# Fitting a nanobody to a receiver domain

How can one binding surface satisfy both oily and charged neighbours? The site on this target, a cyclic-phosphate processing receiver domain-containing protein from Mycobacteriales, combines a largely hydrophobic helix face and a loop tryptophan with arginines, an aspartate and the backbone groups of a strand. A binder has to cover the nonpolar parts without stranding the polar ones.

The target sequence is: MKLWVDDERTAPDGWVWAKTSADALQVLNTAVFVEAISLDHDLGGEDTTRPVVLWLAEHGNWPQRV

The starting nanobody is: QVQLQESGGGLVEAGGSLRLSCLGSGLTSSPLAMGWFRQAPGKEREFVASIIWNDGRTNYADSVKGRFTISRDNAKNTVYLQMSSLKPEDTAVYYCAGLYSRLPAVWGQGTQVTVSS

A model of the two together, with the target as the first chain:
């Protein structure tokens, strides 16, 4: 699965689009395997991808090269 | 393009120490997080340690807690892995990886660490 975390730019074909950190975390918690992730730090309002980065750092399942 | 290059690997006796370095070059943006991974022959790549670039929070695999320390030098775009009390089971190719805004994860080429009994 490929995850696109961005509130403004549309996800490419074949990517799951999450506009918020909360939506991105929900996808990550249900995914079996994440092969790619794109993180746009600012997600609108006060929201950022920081919770997603923390999740990746804690779980250690980082996407491999694309 | 951001590029990562590991160094500091080699042959060491069990109980010994090594310090790995990972130098980032390319774009001027700081990473969101950096990490170390390793892959032994015939095994899947496994997580070793990570550091959140902004605040320095660290995480470790249970197998290395208390023996390995990840650290960073923000000014040099460099992350380190200090390995102590090395065991033959630590023998692997060690990879540095980085998470950057609007980029795929970046991986280094790897450095071999061999721990002899």
């Amino acid at each position: 699965m490929k995850l696109w975390v961005d509130d403004e730019r549309t996800a490419p074909d074949g990517w799951v689009w999450a506009k918020t950190s909360a939506d991105a975390l929900q996808v990550l918690n249900t995914a079996v395997f994440v092969e790619a992730i794109s993180l746009d730090h600012d997600l609108g309002g006060e929201d950022t991808t920081r919770p997603v980065v923390l999740w990746l750092a804690e779980h250690g399942n980082w996407p491999q090269r694309v | 393009q951001v590029q990562l290059q590991e160094s500091g690997g080699g042959l060491v006796e069990a109980g010994g120490s090594l310090r790995l370095s990972c130098l980032g070059s390319g774009l001027t943006s700081s990473p969101l997080a950096m990490g170390w991974f390793r892959q032994a022959p015939g095994k899947e790549r496994e997580f070793v340690a990570s550091i959140i670039w902004n605040d320095g929070r660290t995480n470790y695999a249970d197998s290395v807690k208390g023996r390995f320390t990840i650290s960073r030098d923000n000014a040099k775009n460099t992350v380190y892995l200090q390995m102590s009390s090395l065991k033959p089971e630590d023998t692997a190719v060690y990879y540095c990886a980085g998470l950057y805004s609007r980029l795929p994860a970046v991986w280094g080429q790897g450095t071999q660490v061999t721990v002899s009994s």

Every structure here is computed, and every statement about binding is a prediction, not a measurement. Residues are numbered sequentially along each chain, without an antibody numbering scheme. Substitutions are always in the binder, and each step is compared with the parent sequence, meaning the best design so far.

## Step 1. D55->E + R57->L + P104->E

In CDR2, D55 forms a salt bridge with target R50, while R57 rests on target L54 with its positive charge near that same arginine. P104 in CDR3 only grazes target I37. Does this trio favour predicted binding or disfavour it?

It favours it greatly, and the variant becomes the parent sequence. E55 keeps the salt bridge, L57 brushes target L54, and E104 lies against target W15 and pairs with target R65. Removing a repulsion and adding an attraction probably both help, though their shares are unknown.

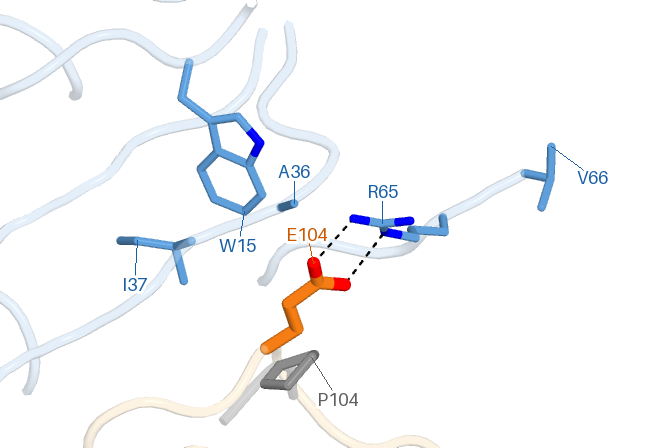
P104->E near target W15 and R65, with the old side chain gray, the new one orange and target residues blue. Each close-up shows one of several predicted models, with close polar atoms joined by dashes; only those that persist from model to model count as bonds in the text.

## Step 2. A33->I + M34->Y + L103->D

A33 in CDR1 sits against target W62, which M34 only skims. L103 in CDR3 lightly touches target I37 and S38. Is modelled binding better after these substitutions, or not?

It is much worse, and no reliable complex emerges. Larger side chains may crowd the tryptophan, or aspartate may suit its partly oily surroundings poorly.

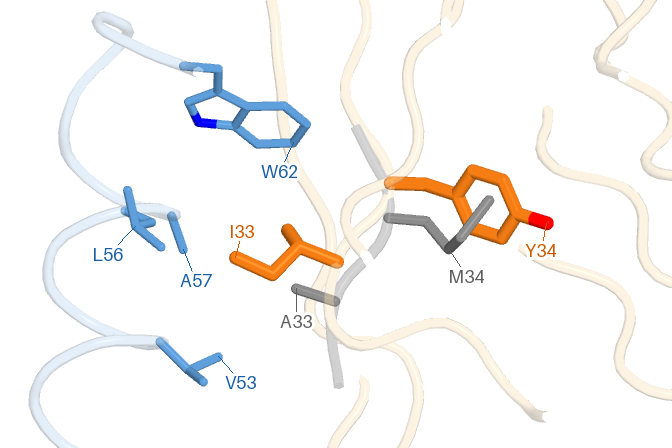
A33->I + M34->Y with target L56, A57 and W62.

## Step 3. G35->I + S50->Y + I52->V

G35 in CDR1 grazes target W62. In CDR2, S50 touches target A57 and hydrogen-bonds to its backbone, while I52 covers target V53, L54 and A57 on the helix. Is this variant predicted to bind more strongly?

No, far more weakly, with no dependable placement. Two very small residues grow considerably, so crowding is plausible, but neither can be singled out.

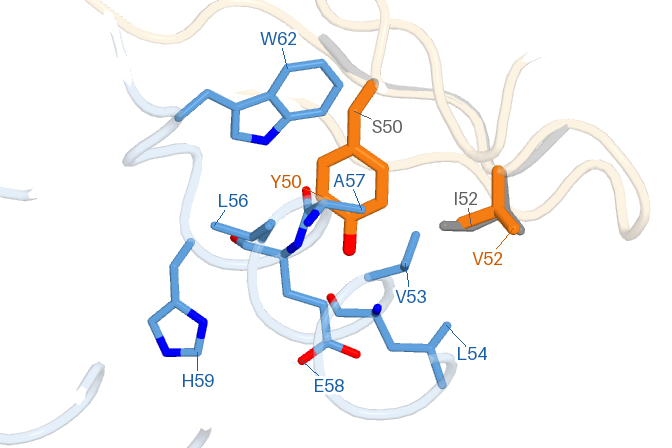
S50->Y + I52->V laid onto the parent's pose, near target V53, L54 and A57.

## Step 4. A33->I + L103->D

This pair again replaces the alanine against target W62 and the leucine near target I37 and S38, but keeps M34. Does it leave predicted binding unchanged?

No, binding drops sharply and the pose is again uncertain. The tyrosine in step 2 is therefore not needed for that loss, although the two remaining substitutions cannot be separated.

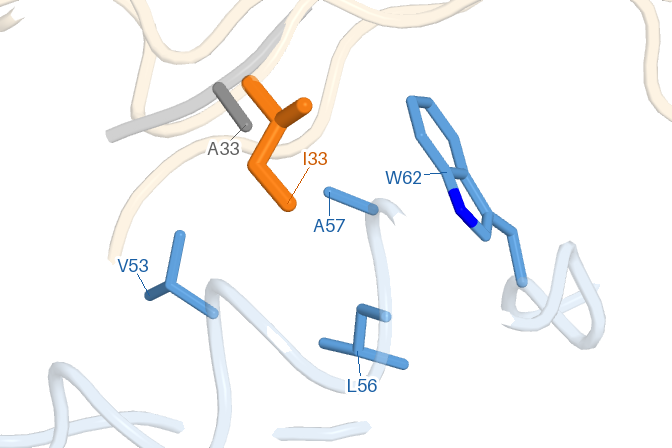
A33->I beside target V53, A57 and W62.

## Step 5. N59->R + L99->W + E104->D

N59 in CDR2 rests on target A57 and E58. L99 in CDR3 contacts target L56 and W62, and E104 meets target W15 and R65. Do these substitutions help or hurt modelled binding?

They hurt it badly, leaving no trustworthy arrangement. Arginine could in principle pair with target E58, but tryptophan may overfill the leucine's space, and the shorter aspartate may struggle to reach target R65.

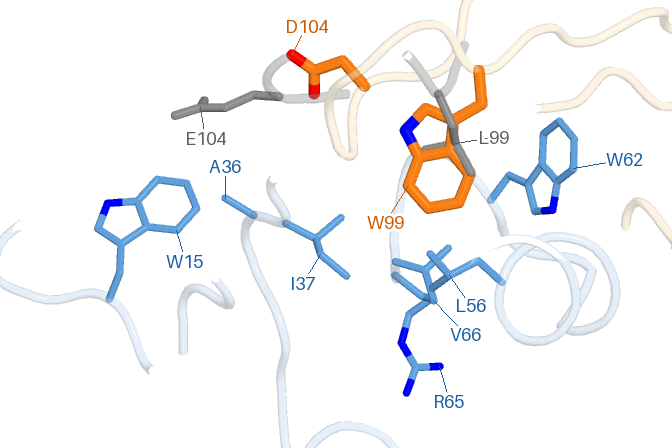
L99->W + E104->D with target W15, L56, W62 and R65.

## Step 6. L99->I + A105->L

L99 nestles against target L56 and W62, while A105, also in CDR3, just reaches target P63. Does predicted binding improve with this pair, or not?

It does not; it worsens. I99 keeps both partners, and L105 contacts target W62 and P63. Binder L32 and S101 gain contact with target H41, but A33 loses target W62. The new shapes may shift the fit around the tryptophan, and the added contacts evidently do not compensate.

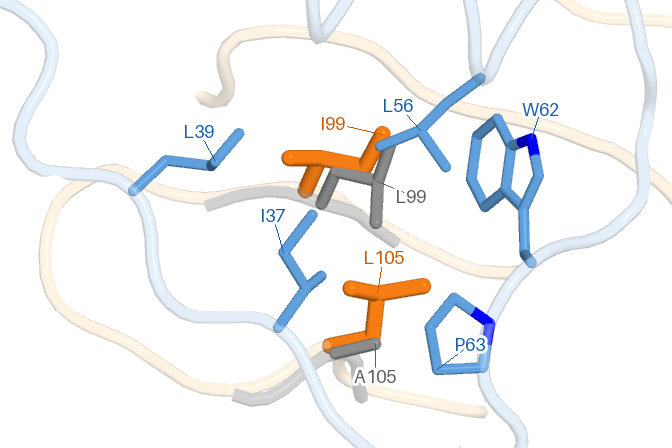
L99->I + A105->L around target L56, W62 and P63.

## Step 7. E55->D + L103->E + E104->P

E55 and E104 form salt bridges with target R50 and R65 respectively, and L103 skims target I37 and S38. Is the variant expected to bind more strongly?

No, it appears to bind more weakly. D55 still pairs with target R50, but P104 merely brushes target R65, and E103 only grazes target I37. Binder S101 gains a hydrogen bond to the target H41 backbone, while framework R45 loses one to target Q64. An acid moved one position along does not seem to replace the lost salt bridge.

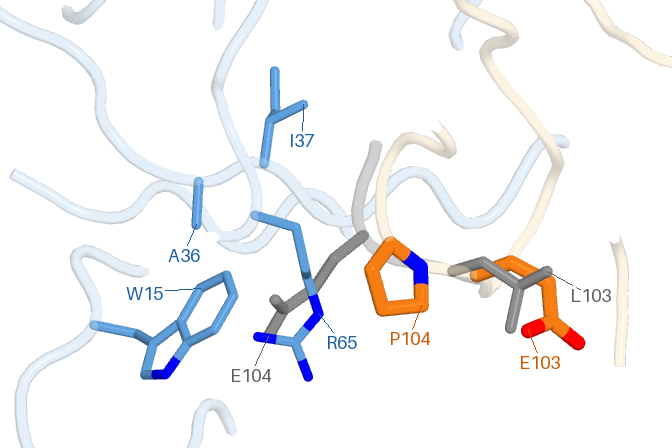
E104->P + L103->E near target W15, I37 and R65.

## Step 8. G35->S + I52->T + G98->A

G35 in CDR1 and G98 in CDR3 both lie at the edge of target W62, and I52 spans target V53, L54 and A57. Does modelled binding stay the same after these substitutions?

No, it falls steeply, and the binder has no well-defined position. Threonine brings a hydroxyl to an oily patch, and replacing glycines may strain the backbone, but the cause is unresolved.

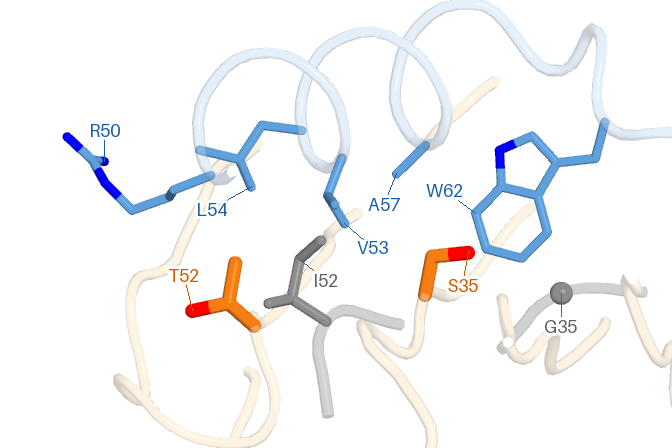
I52->T + G35->S with target V53, L54, A57 and W62.

## Step 9. G98->L + L99->I

G98 makes only glancing contact with target W62, whereas L99 presses on both it and target L56. Does this pair favour predicted binding or disfavour it?

It strongly disfavours it, and no credible complex forms. Since I99 allows a defined pose in step 6, suspicion falls on the bulk of L98, alone or together with its neighbour.

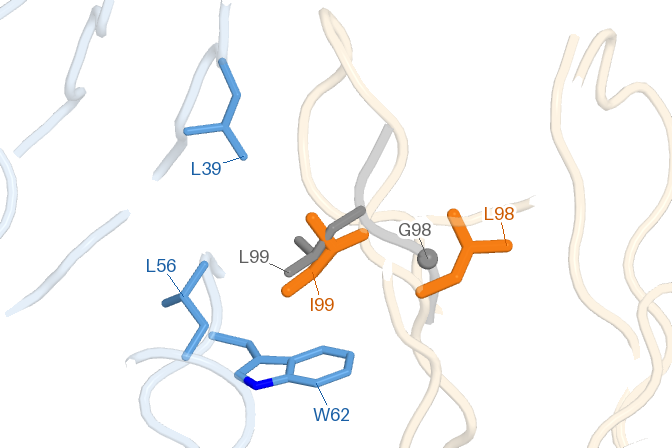
L99->I + G98->L beside target L39, L56 and W62.

## Step 10. L32->M + E104->Q

L32 in CDR1 touches target L39 and V53, and E104 lies on target W15 while pairing with target R65. Is computed binding better afterwards, or not?

It is worse. M32 keeps both partners and Q104 still lies on target W15, but the salt bridge disappears. Binder R45 also leaves target Q64, while S101 gains a hydrogen bond to the target H41 backbone. Glutamine has nearly the shape of glutamate, so the missing charge is a likely cause, though methionine may contribute.

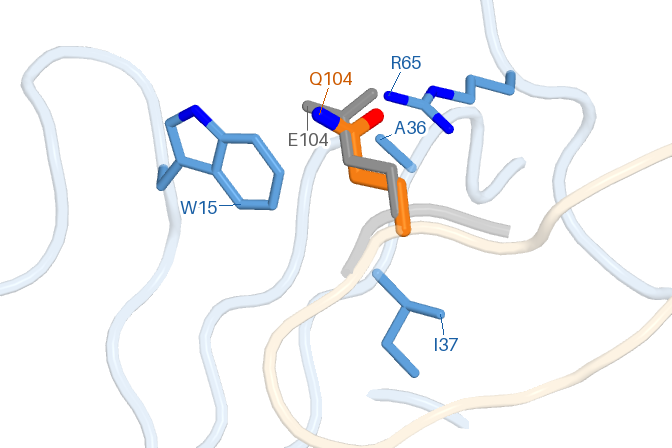
E104->Q near target W15 and R65.

## Step 11. E55->Q + R102->W

E55 pairs with target R50. R102 in CDR3 forms a salt bridge with target D40 and a backbone-to-backbone hydrogen bond with target L39, but also lies against the like-charged target R9. Is this variant predicted to bind more tightly?

No, it appears far weaker, and its docking is unreliable. Neither new residue can form a salt bridge, which probably outweighs any relief of repulsion from target R9.

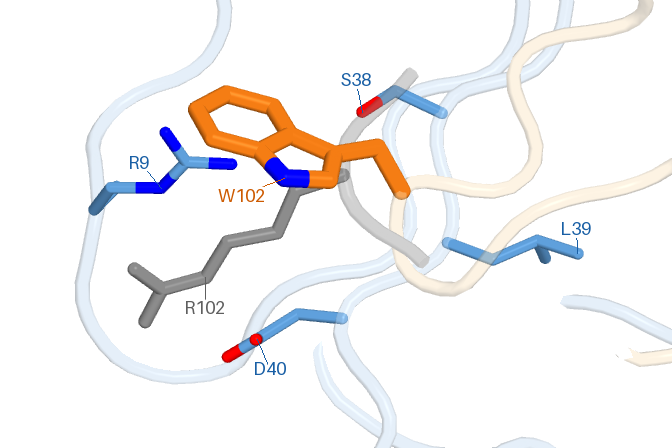
R102->W overlaid on the parent's pose, with target R9, L39 and D40.

## Step 12. S50->V + L57->Y

S50 hydrogen-bonds to the backbone of target A57, and binder L57 lightly touches target L54. Do these substitutions leave expected binding unchanged?

No, it declines greatly, with no settled binding mode. Valine lacks serine's hydroxyl and is bulkier, so it may fit poorly against the helix. The tyrosine's part is unknown.

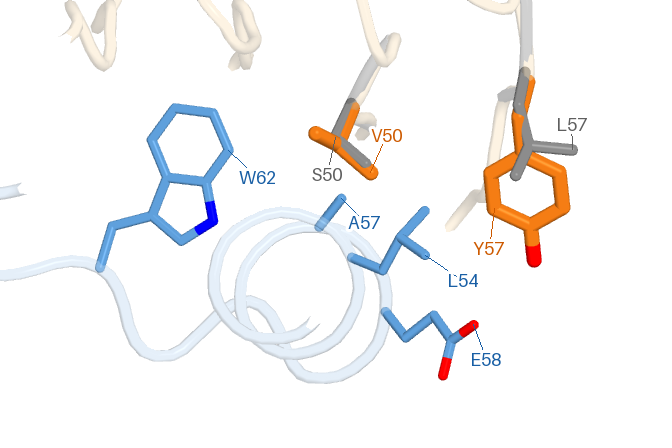
S50->V + L57->Y placed on the parent's pose, near target L54 and A57.

## Step 13. S50->Y + A97->Y

Both original residues are small: S50 sits against target A57, and A97 in CDR3 against target W62. Do two tyrosines work for or against modelled binding?

They work heavily against it, and the complex cannot be modelled with confidence. Where such short side chains already reach the target, aromatic rings probably have too little room.

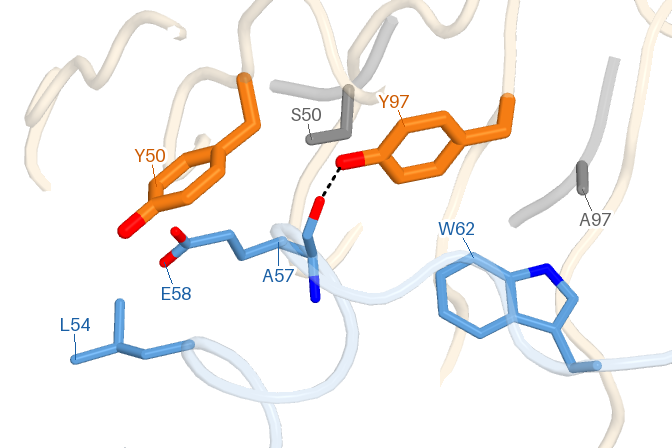
S50->Y + A97->Y with target A57, E58 and W62.

## Step 14. I52->V + A97->F + R102->Q

I52 lies on the target helix, A97 touches target W62, and R102 engages target R9, L39 and D40. Is predicted binding better with these three replaced, or not?

It is far worse, with no convincing pose. Phenylalanine may crowd the tryptophan, and glutamine gives up the charge pairing with target D40. Either could matter, as could the smaller valine.

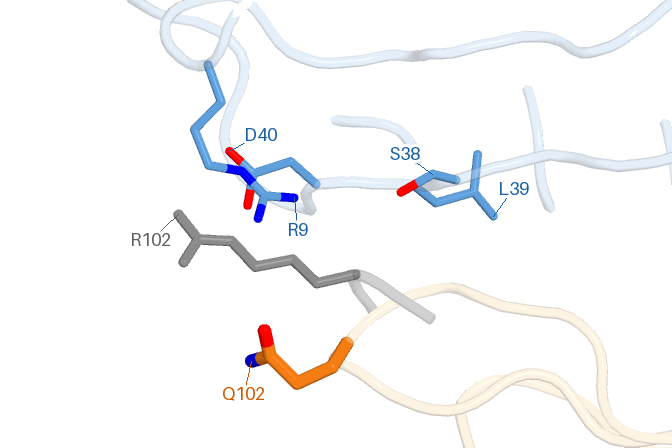
R102->Q superimposed on the parent's pose, beside target R9, L39 and D40.

## Step 15. E55->D + E104->P

The glutamates paired with target R50 and R65 revert to their starting residues, while L57 stays. Is this variant expected to bind more strongly?

No, more weakly. D55 keeps its salt bridge, whereas P104 rests on target V66 and cannot pair with target R65. Binder S101 again picks up the target H41 backbone. L57 alone thus cannot supply the whole gain of step 1, and together with steps 7 and 10 this points to the charge of E104.

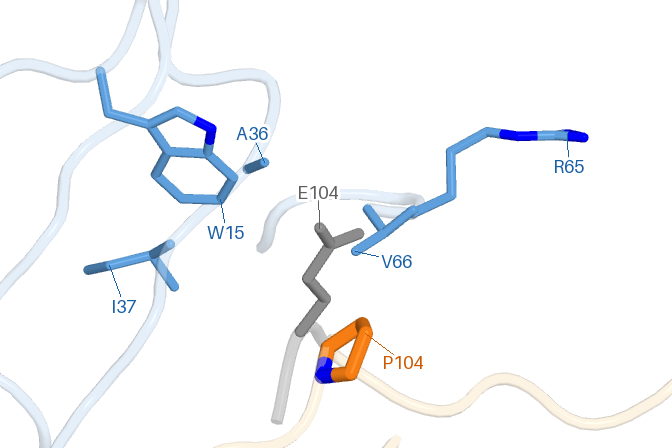
E104->P near target W15, R65 and V66.

## Step 16. S50->F + E55->D + L103->Q

S50 bonds to the target A57 backbone, E55 pairs with target R50, and L103 skirts target I37 and S38. Does predicted binding hold steady?

No, it falls a long way, and the pose becomes doubtful. D55 and a polar residue at position 103 allow a defined complex in step 7, so F50 is the main suspect. Like tyrosine and valine, it is larger than serine and unlikely to reproduce its hydrogen bond.

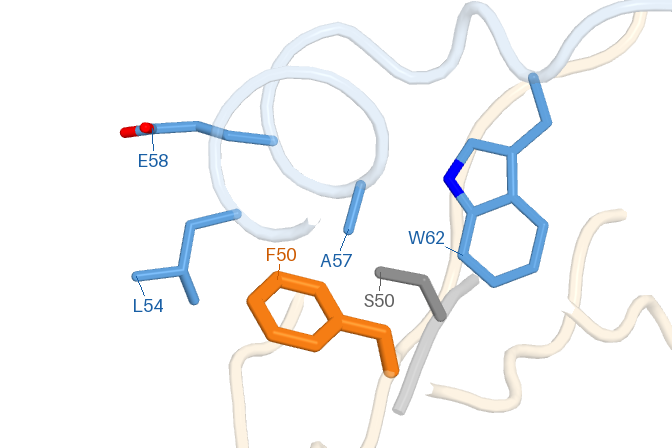
S50->F beside target L54, A57 and E58.

## Step 17. I52->V + G98->V

I52 contacts target V53, L54 and A57, and G98 grazes target W62. Does this pair of valines favour computed binding or disfavour it?

It disfavours it, although a defined complex remains. V52 reaches only target L54, and V98 still just skims target W62. Binder L32 and S101 lose their hold on target L39, and R45 loses its hydrogen bond to target Q64. The interface seems to loosen, yet valine at position 52 is probably not enough to explain the larger losses in steps 3 and 14.

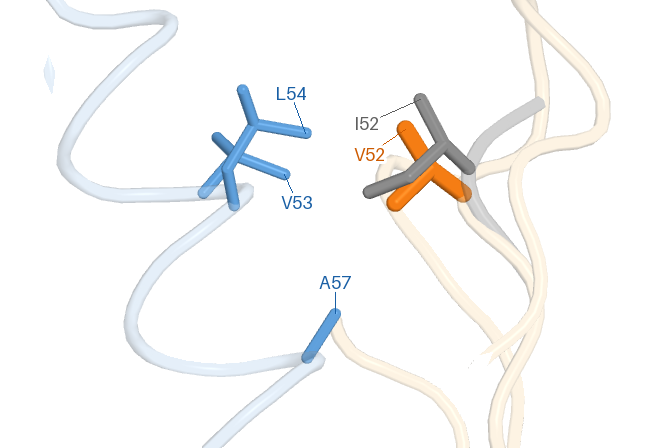
I52->V against target V53, L54 and A57.

## Step 18. L32->Y + S101->R

L32 touches target L39 and V53, and S101 in CDR3 hydrogen-bonds to the target L39 backbone. Is predicted binding better after these substitutions, or not?

It is much better, and both are carried forward. Y32 keeps the leucine's partners and adds hydrogen bonds to the backbone of target L39 and D40. R101 trades the serine's hydrogen bond for a salt bridge with target D40, while binder I52 loses contact with target V53. Both new residues appear to suit this border between oily and polar surface, though neither is tested alone.

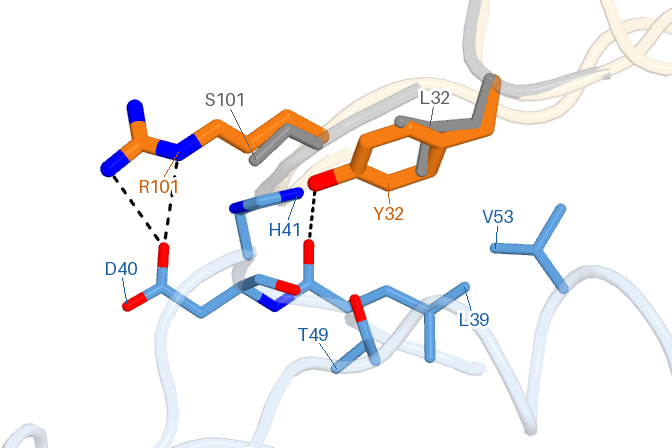
L32->Y + S101->R with target L39, D40 and V53.

## What this target wants from a binder

The best design carries L32->Y + D55->E + R57->L + S101->R + P104->E. It is predicted to bind far better than the starting nanobody, with a confidently modelled interface.

Its sequence is: QVQLQESGGGLVEAGGSLRLSCLGSGLTSSPYAMGWFRQAPGKEREFVASIIWNEGLTNYADSVKGRFTISRDNAKNTVYLQMSSLKPEDTAVYYCAGLYRRLEAVWGQGTQVTVSS

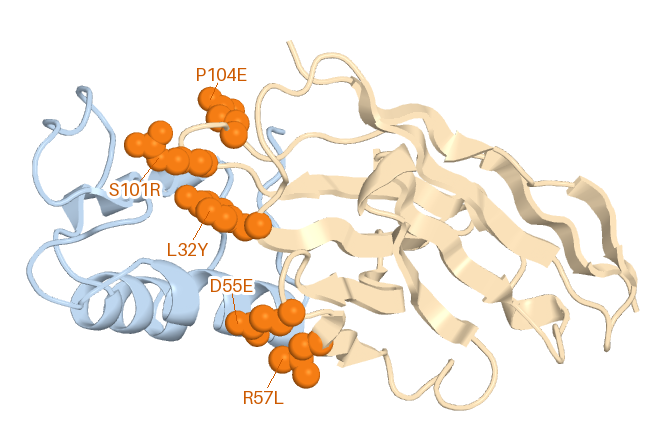
The final complex, with the target pale blue, the binder pale orange and side chains that differ from the start as orange spheres.

The predictions favour complementary charges around a snug nonpolar core. Binder E55 and E104 answer target R50 and R65, while R101 and R102 both pair with target D40. At position 32, tyrosine offers a ring for target L39 and V53 and a hydroxyl for the nearby backbone.

Target W62 is enclosed by binder A33, F37, A97, L99 and W107, a mix of small and larger hydrophobic side chains. Along the target helix, the favoured residues are a small hydrogen-bonding serine at binder position 50, isoleucine at 52 and asparagine at 59. Framework R45 and W107 add hydrogen bonds to target Q64 and the target P63 backbone.

The predictions discourage extra bulk at binder positions 33, 35, 50, 97 and 98, loss of charge at 102 or 104, and a positive side chain at 57, close to target R50. Because every substitution is tested in combination, these preferences are inferences about each position, and all await experiment.